# Designing a minibinder against a DUF2089 protein

The target is a DUF2089 domain-containing protein from a Planctomycetota bacterium, possibly just one domain of it.

Target sequence: MTRPRHPLQRLDETEQEFVLRLVLASGSLKELATSYGVSYPTIRARLDRLIEKLEDLVAERPRDPLADKLADLVSGGVIAPRTAKELLKLHRAALEES

Starting binder, 92 residues: HRHLTRRARRAQRILSRALNRFRRLKRAGASRIELSAAAQQVLDKYRQLAGENPEDIELMQAMIDNFGRNGDADALENGLQAFIDELIDDLA

Predicted complex (target, then binder):
């Protein structure tokens, strides 16, 4: 099973700063809008997009030992990335049919 | 000799810059945490340039995670370069 990095770590730096500022404002979007110098609807839209991204990241599958091994083989120069991708796709398709 | 498209040349410049930052940090003896963050930046740029490639992203993330466990920065660099090389070939 593949264990991705924490969803918050997979955000870009601007997105991480947004989360940090929101937490420091105790969840107040009004304070956040003031601090960023933008309208409340602008902050709301940014938050909604960020929530969608985090929901997708949270829904990712558990760590896959095959993906970990294939990644090691690519890093070691044993197989090409294309080969690793094709093997991973085949494995995932077989699991979904079972 | 292959001709590179405008997209391929742009991707090559962006990804080479990000990977060279990783290399400089590695040579400077940067921590495992700092090297992981630099590698994550390479993956983030790759994602922006490659579009919908979930297997690529999963495998590259796994390489970064394996580095976190084993500390083999040379293997991580090699794997990241291999993915970059294939992306540039695909965009060419």
């Amino acid at each position: 099973m593949t264990r991705p990095r924490h969803p918050l770590q997979r955000l870009d730096e601007t997105e991480q700063e947004f989360v940090l500022r929101l937490v420091l404002a105790s969840g107040s979007l009004k304070e956040l809008a003031t601090s960023y110098g933008v309208s409340y609807p602008t902050i709301r839209a940014r938050l909604d997009r960020l929530i969608e991204k985090l929901e997708d990241l949270v829904a990712e599958r558990p760590r896959d030992p095959l993906a970990d091994k294939l990644a090691d083989l690519v890093s070691g120069g044993v197989i090409a990335p294309r080969t690793a991708k094709e093997l991973l796709k085949l494995h995932r398709a077989a699991l979904e049919e079972s | 000799h292959r001709h590179l498209t405008r997209r391929a040349r742009r991707a090559q410049r962006i990804l080479s810059r990000a990977l060279n930052r990783f290399r400089r940090l590695k040579r400077a003896g940067a921590s495992r945490i700092e090297l992981s963050a630099a590698a994550q930046q390479v993956l983030d740029k790759y994602r922006q340039l490659a579009g919908e490639n979930p297997e690529d992203i999963e495998l590259m993330q796994a390489m970064i995670d394996n580095f976190g466990r084993n500390g083999d920065a040379d293997a991580l660099e090699n794997g990241l370069q291999a993915f970059i090389d294939e992306l540039i070939d695909d965009l060419a």

The starting site is a helical surface where the target's Ala67, Ala71, Val74, Pro81, Ala84 and Leu88 offer nonpolar packing, bordered by charged Asp68, Asp72, Arg82, Lys85 and Arg92. The binder meets it with helices 3 and 4.

Every structure and binding effect here is computed, and none is measured in a laboratory. Each candidate makes several swaps in the working design, the best binder so far, so explanations are inferences. Swapped residues always belong to the binder, and the residues they touch belong to the target.

## p.Glu58Gln, p.Leu59Ala, p.Ala75Gln

On helix 3, Glu58 pairs with the target's Arg92, and Leu59 rests against Ala67, Ala84, Lys85 and Leu88. On helix 4, Ala75 touches Ser75. Is any binding penalty predicted?

Yes, a large one. The binder shifts, and although both glutamines make hydrogen bonds, Ala59 hardly reaches the target. Lost nonpolar packing is a likely cost.

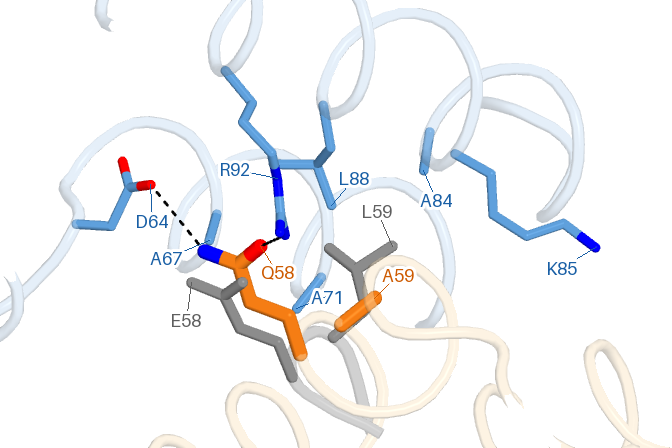
p.Glu58Gln and p.Leu59Ala near the target's Ala67, Leu88 and Arg92, with old side chains gray, new ones orange and target residues blue. Each close-up shows one of several predicted models, with close polar atoms joined by dashes; the description keeps to bonds found in a majority of the models.

## p.Glu58Asp, p.Leu59Thr, p.Gly79Pro

Glu58 and Leu59 change again, alongside helix 4's Gly79, which grazes the target's Val74 and Ser75. Do these swaps strengthen the binder's hold?

No, predicted binding gets much weaker. Asp58 keeps the salt bridge, but the binder moves and Thr59 contacts only Ala71. Pro79 meets Val74 and Ser75, yet proline may strain its helix.

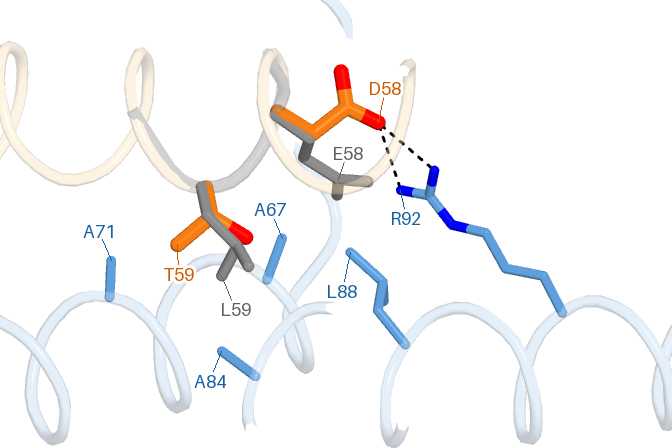
p.Leu59Thr and p.Glu58Asp near the target's Ala71, Leu88 and Arg92, with the old binder overlaid on the new pose.

## p.Tyr46Phe, p.Arg47Met, p.Ala62Ser

Helix 2's Tyr46 and Arg47 have no lasting target contact, while helix 3's Ala62 brushes Ala67, Asp68 and Ala71. Would you call this beneficial, detrimental or neutral?

Strongly beneficial, by prediction, and this becomes the working design. Ser62 hydrogen-bonds to the target's Arg49 and Asp68, Met47 lies against Thr42, and Phe46 makes no steady contact. The binder's Arg32 and Ile33 now reach the target's Glu13. A broader interface probably helps, though no single swap can claim the credit.

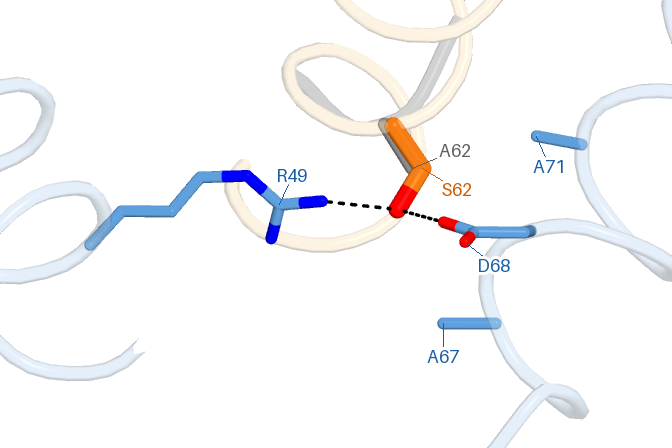
p.Ala62Ser near the target's Arg49 and Asp68, with the old binder overlaid on the new pose.

## p.Ile33Tyr, p.Glu52Asp, p.Leu59Ile

Ile33 on helix 2 touches the target's Glu13 and Glu17, loop residue Glu52 skims Pro41, and Leu59 meets Ala84, Lys85 and Leu88. Any penalty here?

Yes, binding is predicted to weaken. Tyr33 adds Thr14 and Asp52 loses touch. Ile59 keeps Leu88 but trades the others for Leu70 and Ala71, suggesting that shape matters as well as hydrophobicity.

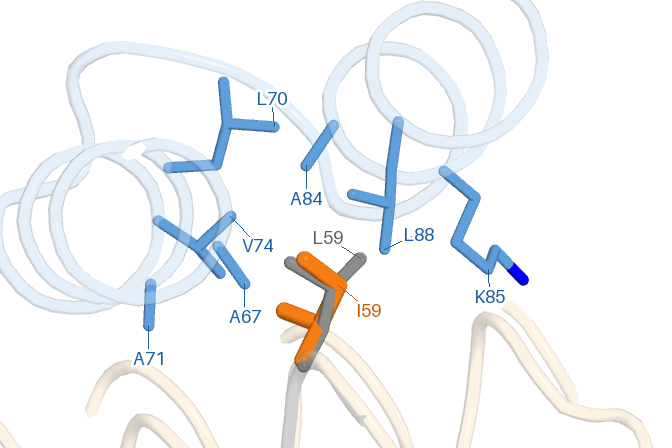
p.Leu59Ile among the target's Leu70, Ala71, Ala84, Lys85 and Leu88.

## p.Gln61Glu, p.Asp65Glu, p.Glu86Arg

On helix 3, Gln61 leans on the target's Arg49 and Asp65 pairs with it. Helix 4's Glu86 forms salt bridges with Arg82 and Lys85. Does the grip tighten?

No, the modelled grip loosens. Both new glutamates still meet Arg49, but Glu65 lies near acidic Glu15 and Asp68. Arg86 gives up its salt bridges and faces Lys85, so repulsion plausibly contributes.

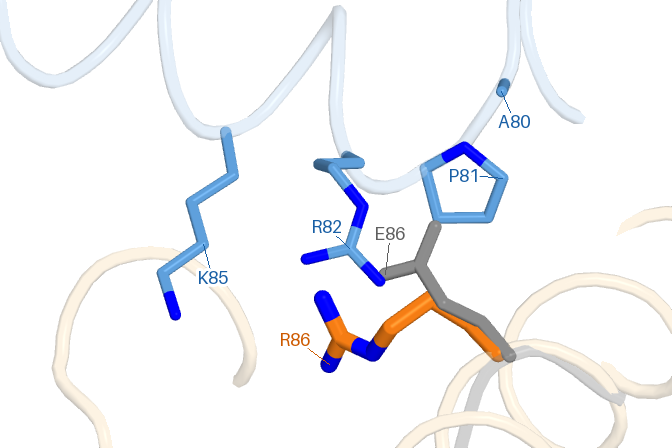
p.Glu86Arg beside the target's Pro81, Arg82 and Lys85.

## p.Asp56Trp, p.Leu59Tyr, p.Ala82Leu

Helix 3's Asp56 pairs with the target's Lys85, Leu59 lies against Ala84 and Leu88, and helix 4's Ala82 touches Pro81. Which label fits: beneficial, detrimental or neutral?

Severely detrimental, in the prediction. Tyr59 adds Leu70 and backbone hydrogen bonds, and Leu82 adds Val74. Trp56, however, cannot form the salt bridge, and the binder's Ser62 loses its bond to Asp68. Extra bulk may disturb the polar fit.

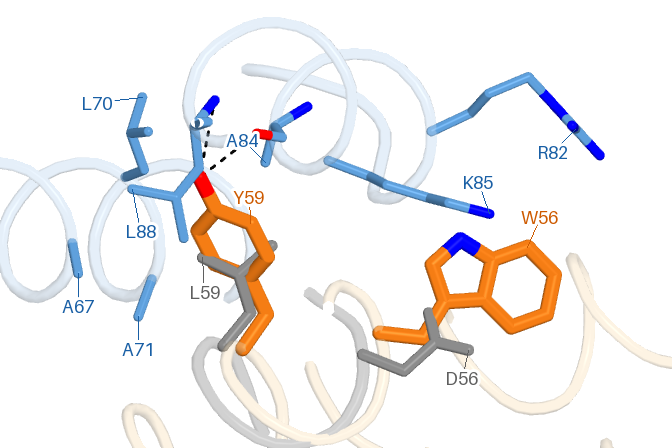
p.Leu59Tyr and p.Asp56Trp near the target's Ala84, Lys85 and Leu88.

## p.Arg32Trp, p.Gln40Asn, p.Ala82Gly

Helix 2's Arg32 and Gln40 touch the target's Glu13 and Arg46, respectively, and Ala82 touches Pro81. Should we expect a penalty?

Yes, a heavy predicted one. Neither Trp32 nor Asn40 holds a contact, and Gly82 only grazes Pro81. The binder's Ile33 and Ser36 also let go, so helix 2 appears to lose much of its hold.

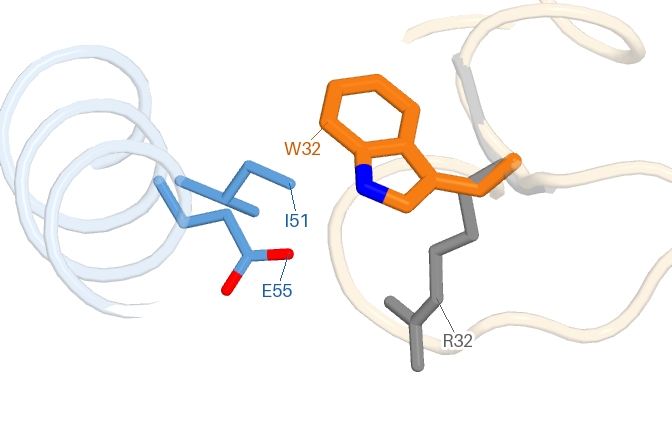
p.Arg32Trp with the target's Ile51 and Glu55, the old binder overlaid on the new pose.

## p.Glu52Asp, p.Glu58Asp, p.Ala82Asn

Glu52 skims the target's Pro81-distant Pro41, Glu58 touches Ala67 and Leu88 while pairing with Arg92, and Ala82 rests on Pro81. Is binding strengthened?

No, predicted binding stays roughly where it was, so the swaps are dropped. Asp52 makes no steady contact, Asp58 pairs with Arg49 and Arg92, and Asn82 bonds to Val74's backbone. Since Asp58 is tolerated here, its earlier companions, Thr59 and Pro79, look more suspect.

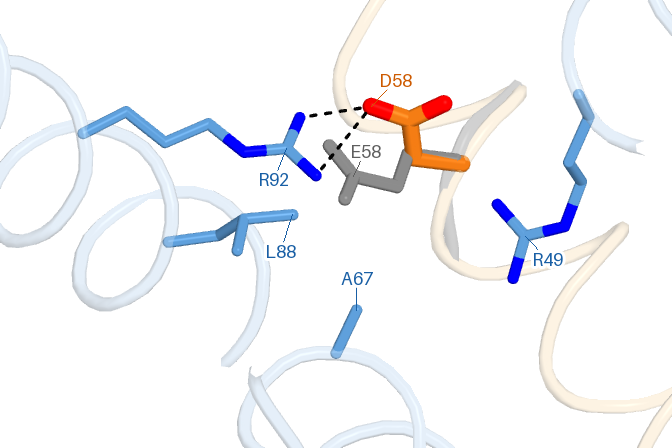
p.Glu58Asp with the target's Arg49 and Arg92.

## p.Asp44Asn, p.Asp56Ala, p.Gly68Glu

Helix 2's Asp44 hydrogen-bonds to the target's Ser39 and Thr42, Asp56 pairs with Lys85, and helix 3's Gly68 brushes Asp12 and Thr14. Beneficial, detrimental or neutral?

The prediction is strongly detrimental. The binder shifts, Asn44 and Glu68 have no stable partners, and Ala56 scarcely reaches Lys85. Carboxylates accept hydrogen bonds well from hydroxyls and backbone, so losing Asp44 may remove an anchor.

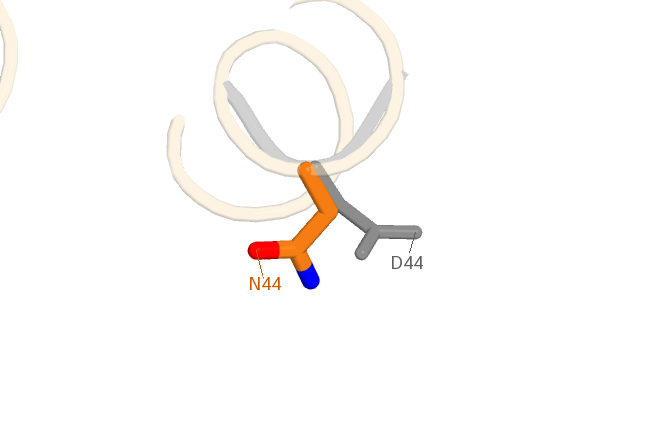
p.Asp44Asn with the old binder overlaid on the new pose and no target residue near enough to draw.

## p.Ile33Ala, p.Leu59Ile, p.Met63Arg

Ile33 meets the target's Glu13 and Glu17, Leu59 meets Ala84, Lys85 and Leu88, and helix 3's Met63 covers Ala71. Do these swaps carry a penalty?

Yes, a large computed penalty. Ala33 loses contact, and Ile59 exchanges Lys85 for Ala71. Arg63 leaves Ala71 to pair with Asp72, a salt bridge that apparently cannot repay the lost packing.

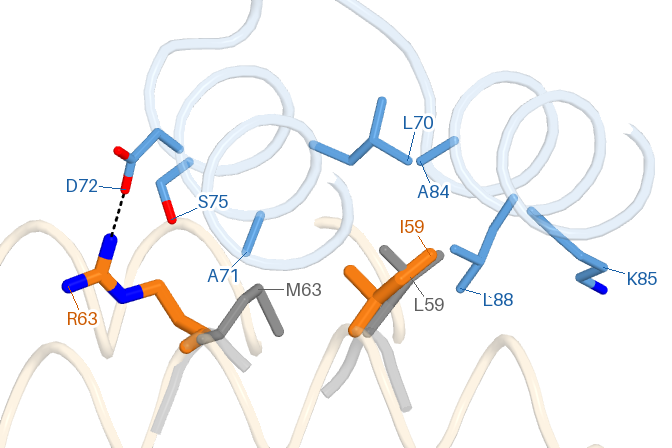
p.Leu59Ile and p.Met63Arg near the target's Ala71, Asp72 and Leu88.

## p.Glu55Lys, p.Gly68Ala, p.Arg69Leu

On helix 3, Glu55 lies against the target's Lys85, Leu88 and Lys89, Gly68 brushes Asp12 and Thr14, and Arg69 pairs with Asp68. Does the binder hold on better?

No, its predicted hold is far weaker. The pose changes, Ala68 makes no steady contact, and Leu69 forfeits the salt bridge. Lys55 keeps its neighbors but puts positive charge beside two lysines, probably an added cost.

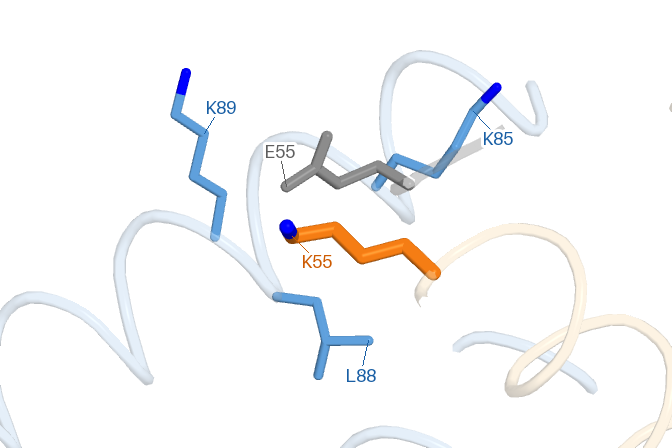
p.Glu55Lys beside the target's Lys85, Leu88 and Lys89.

## p.Asp44Tyr, p.Leu59Phe, p.Gly79Ile

Asp44 bonds to the target's Ser39 and Thr42, Leu59 sits against Ala84 and Leu88, and Gly79 grazes Val74 and Ser75. How would you label this candidate?

Highly detrimental, by prediction, and the binder cannot be placed reliably. Crowding by three larger side chains is conceivable, but there are no trustworthy contacts to explain the result.

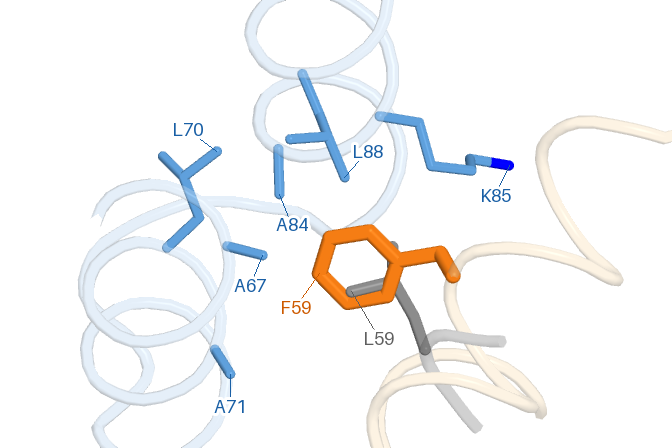
p.Leu59Phe near the target's Ala67, Ala84 and Leu88.

## p.Gln40Leu, p.Leu49Ala, p.Met63Leu

Gln40 touches the target's Arg46, helix 2's Leu49 has no lasting contact, and Met63 covers Ala71. Is there any penalty?

None; the prediction is a bonus, and this becomes the working design. Leu40 nestles against Tyr36, Val38, Thr42 and Arg46, while Leu63 keeps Ala71 and Ala49 stays off the interface. Leucine's nonpolar packing at 40 is the likeliest gain, though it is not tested alone.

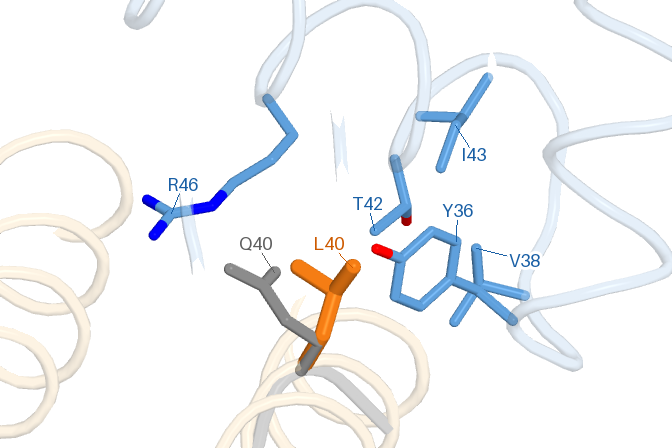
p.Gln40Leu among the target's Tyr36, Val38, Thr42 and Arg46.

## p.Ile33Lys, p.Asp65Pro, p.Glu86Arg

Ile33 touches the target's Glu13 and Glu17. Asp65 now pairs with Arg46 and Arg49, and Glu86 with Arg82 and Lys85. Do these swaps strengthen binding?

No, computed binding falls sharply. Lys33 gains a salt bridge to Glu17, but Pro65 and Arg86 abandon theirs. Proline may also distort helix 3, and Arg86 again faces Lys85.

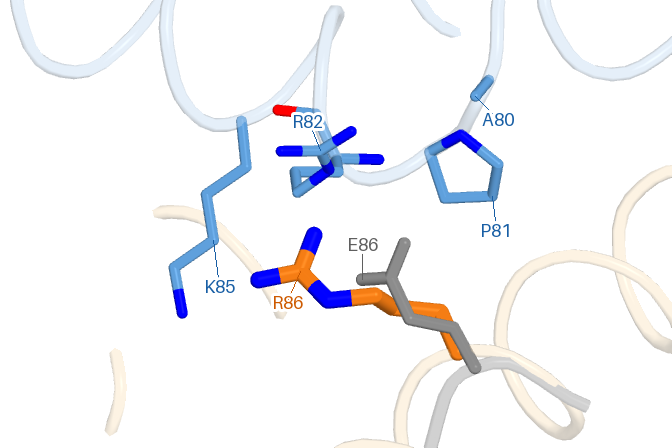
p.Glu86Arg next to the target's Arg82 and Lys85.

## p.Gln41Ile, p.Glu55Trp, p.Gln61Glu

Helix 2's Gln41 bonds to the backbone of the target's Tyr36, and Gln61 bonds to Arg46 and Ala45's backbone. Glu55 lies along Lys85, Leu88 and Lys89. Beneficial, detrimental or neutral?

Detrimental, as modelled. Ile41 touches Val38 without the hydrogen bond, and Glu61 pairs with Arg46 but releases Ala45. Trp55 adds Arg92, yet removing an acid from such basic surroundings may outweigh that.

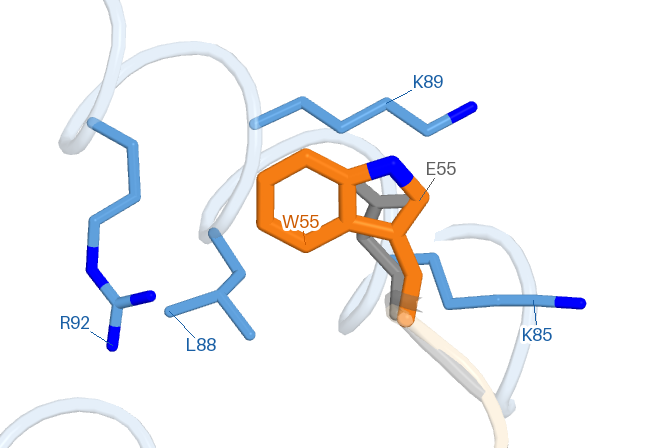
p.Glu55Trp near the target's Lys85, Leu88, Lys89 and Arg92.

## p.Gln12Arg, p.Asn53Ile, p.Gln61Leu

Helix 1's Gln12 has no steady contact, loop residue Asn53 grazes the target's Lys85, and Gln61 bonds to Ala45 and Arg46. Any penalty this time?

None is predicted, and no bonus either, so the working design stands. Arg12 and Ile53 hold no contacts. Leu61 lies against Ala45, Arg46 and Arg49, where packing may compensate for the hydrogen bonds.

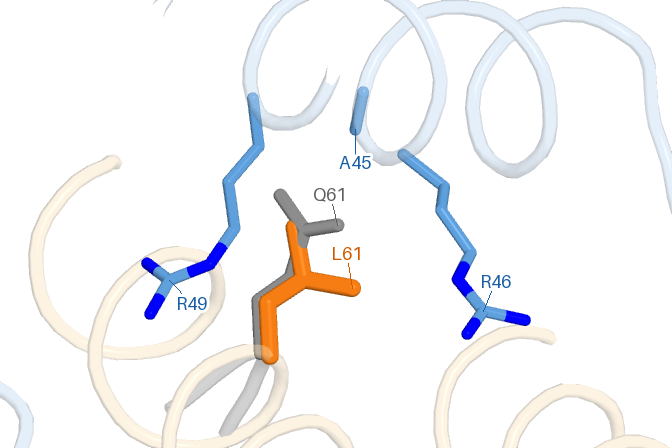
p.Gln61Leu against the target's Ala45, Arg46 and Arg49.

## p.Glu58Ile, p.Ala82Trp, p.Phe83Val

Glu58 pairs with the target's Arg92. On helix 4, Ala82 touches Pro81, and Phe83 touches Val74 and Pro81. Is the hold any stronger?

No, the predicted hold barely changes, and the swaps are set aside. Ile58 rests on Leu88 and Arg92 while the binder's Glu55 takes over the salt bridge. Val83 loses Val74, but Trp82 reaches it. Neighbors seem able to cover for each other.

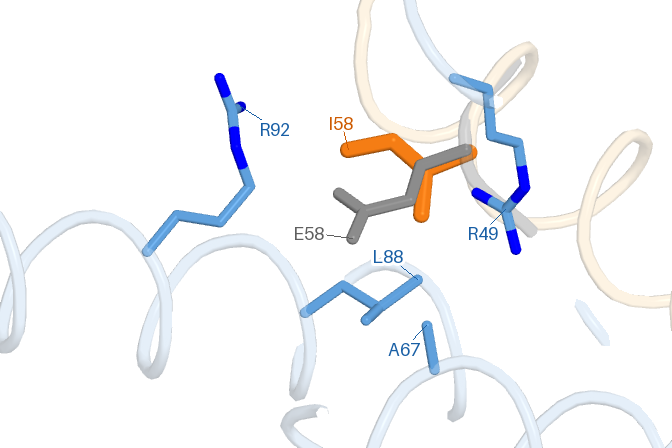
p.Glu58Ile near the target's Leu88 and Arg92.

## p.Asp56Glu, p.Asn78Leu, p.Phe83Leu

Asp56 pairs with the target's Lys85, helix 4's Asn78 brushes Ser75, and Phe83 meets Val74 and Pro81. Which label would you choose?

Neutral, by prediction, so nothing is carried forward. Glu56 preserves the salt bridge, Leu78 still only brushes Ser75, and Leu83 keeps Pro81. Charge may matter more than length at 56.

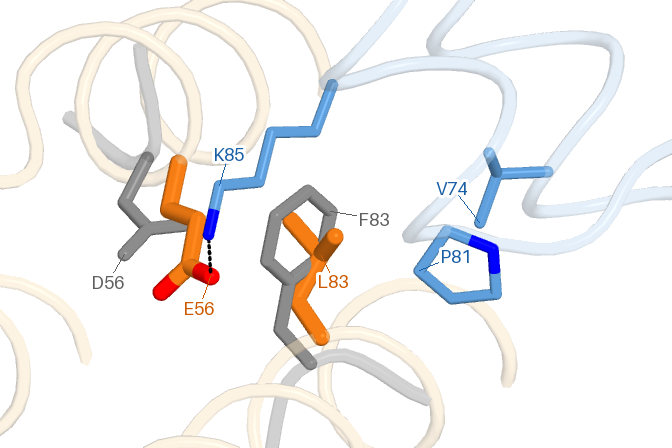
p.Phe83Leu and p.Asp56Glu near the target's Val74, Pro81 and Lys85.

## p.Arg32Phe, p.Ile33Met, p.Asp65Leu

Arg32 now pairs with the target's Glu13, Ile33 touches Glu13 and Glu17, and Asp65 pairs with Arg46 and Arg49. Do we pay a penalty?

Yes, predicted binding weakens. Met33 adds Thr14, but Phe32 merely rests on Glu13, and Leu65 only skims its charged neighbors. The missing salt bridges are the likely cause.

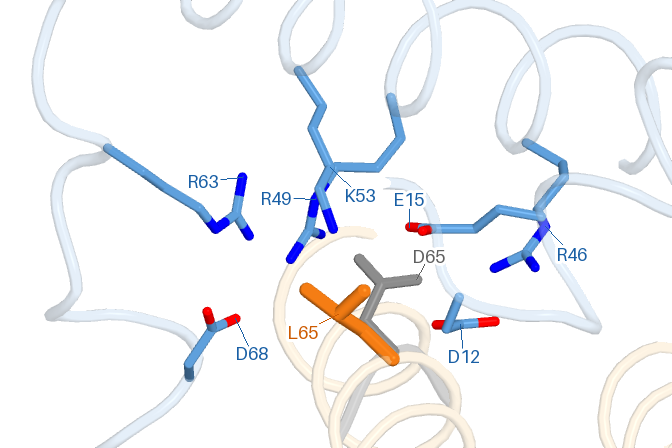
p.Asp65Leu near the target's Glu15, Arg46, Arg49 and Asp68.

## The resulting design

The best design carries p.Tyr46Phe, p.Arg47Met and p.Ala62Ser, followed by p.Gln40Leu, p.Leu49Ala and p.Met63Leu. It is predicted to bind far better than the start, with a confidently modelled interface.

Final sequence: HRHLTRRARRAQRILSRALNRFRRLKRAGASRIELSAAALQVLDKFMQAAGENPEDIELMQSLIDNFGRNGDADALENGLQAFIDELIDDLA

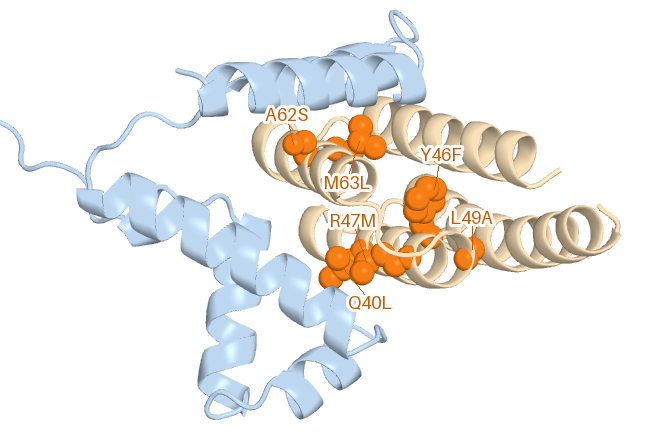
The final complex, with the target pale blue, the binder pale orange and side chains that differ from the start as orange spheres.

## What this target wants

The predictions favor a binder that engages helix 2 alongside helices 3 and 4, though grouped swaps leave individual preferences uncertain. Nonpolar packing comes from the binder's Leu59 against the target's Ala84 and Leu88, Leu63 against Ala71, Leu40 against Tyr36 and Val38, Met47 against Thr42, and Ile33 along Glu13 and Glu17. Every candidate replacing Leu59 or Ile33 fares worse.

Around that packing, the predictions favor acids at binder positions 55, 56, 65 and 86, facing the target's lysines and arginines, and arginines at 32 and 69, facing its Glu13 and Asp68. The binder's Asp44 and Ser62 supply hydrogen bonds, while 58, 61, 82 and 83 accept some variation.

They disfavor positive charge beside the target's Lys85, prolines within the binding helices, and bulk gained at the expense of polar anchors.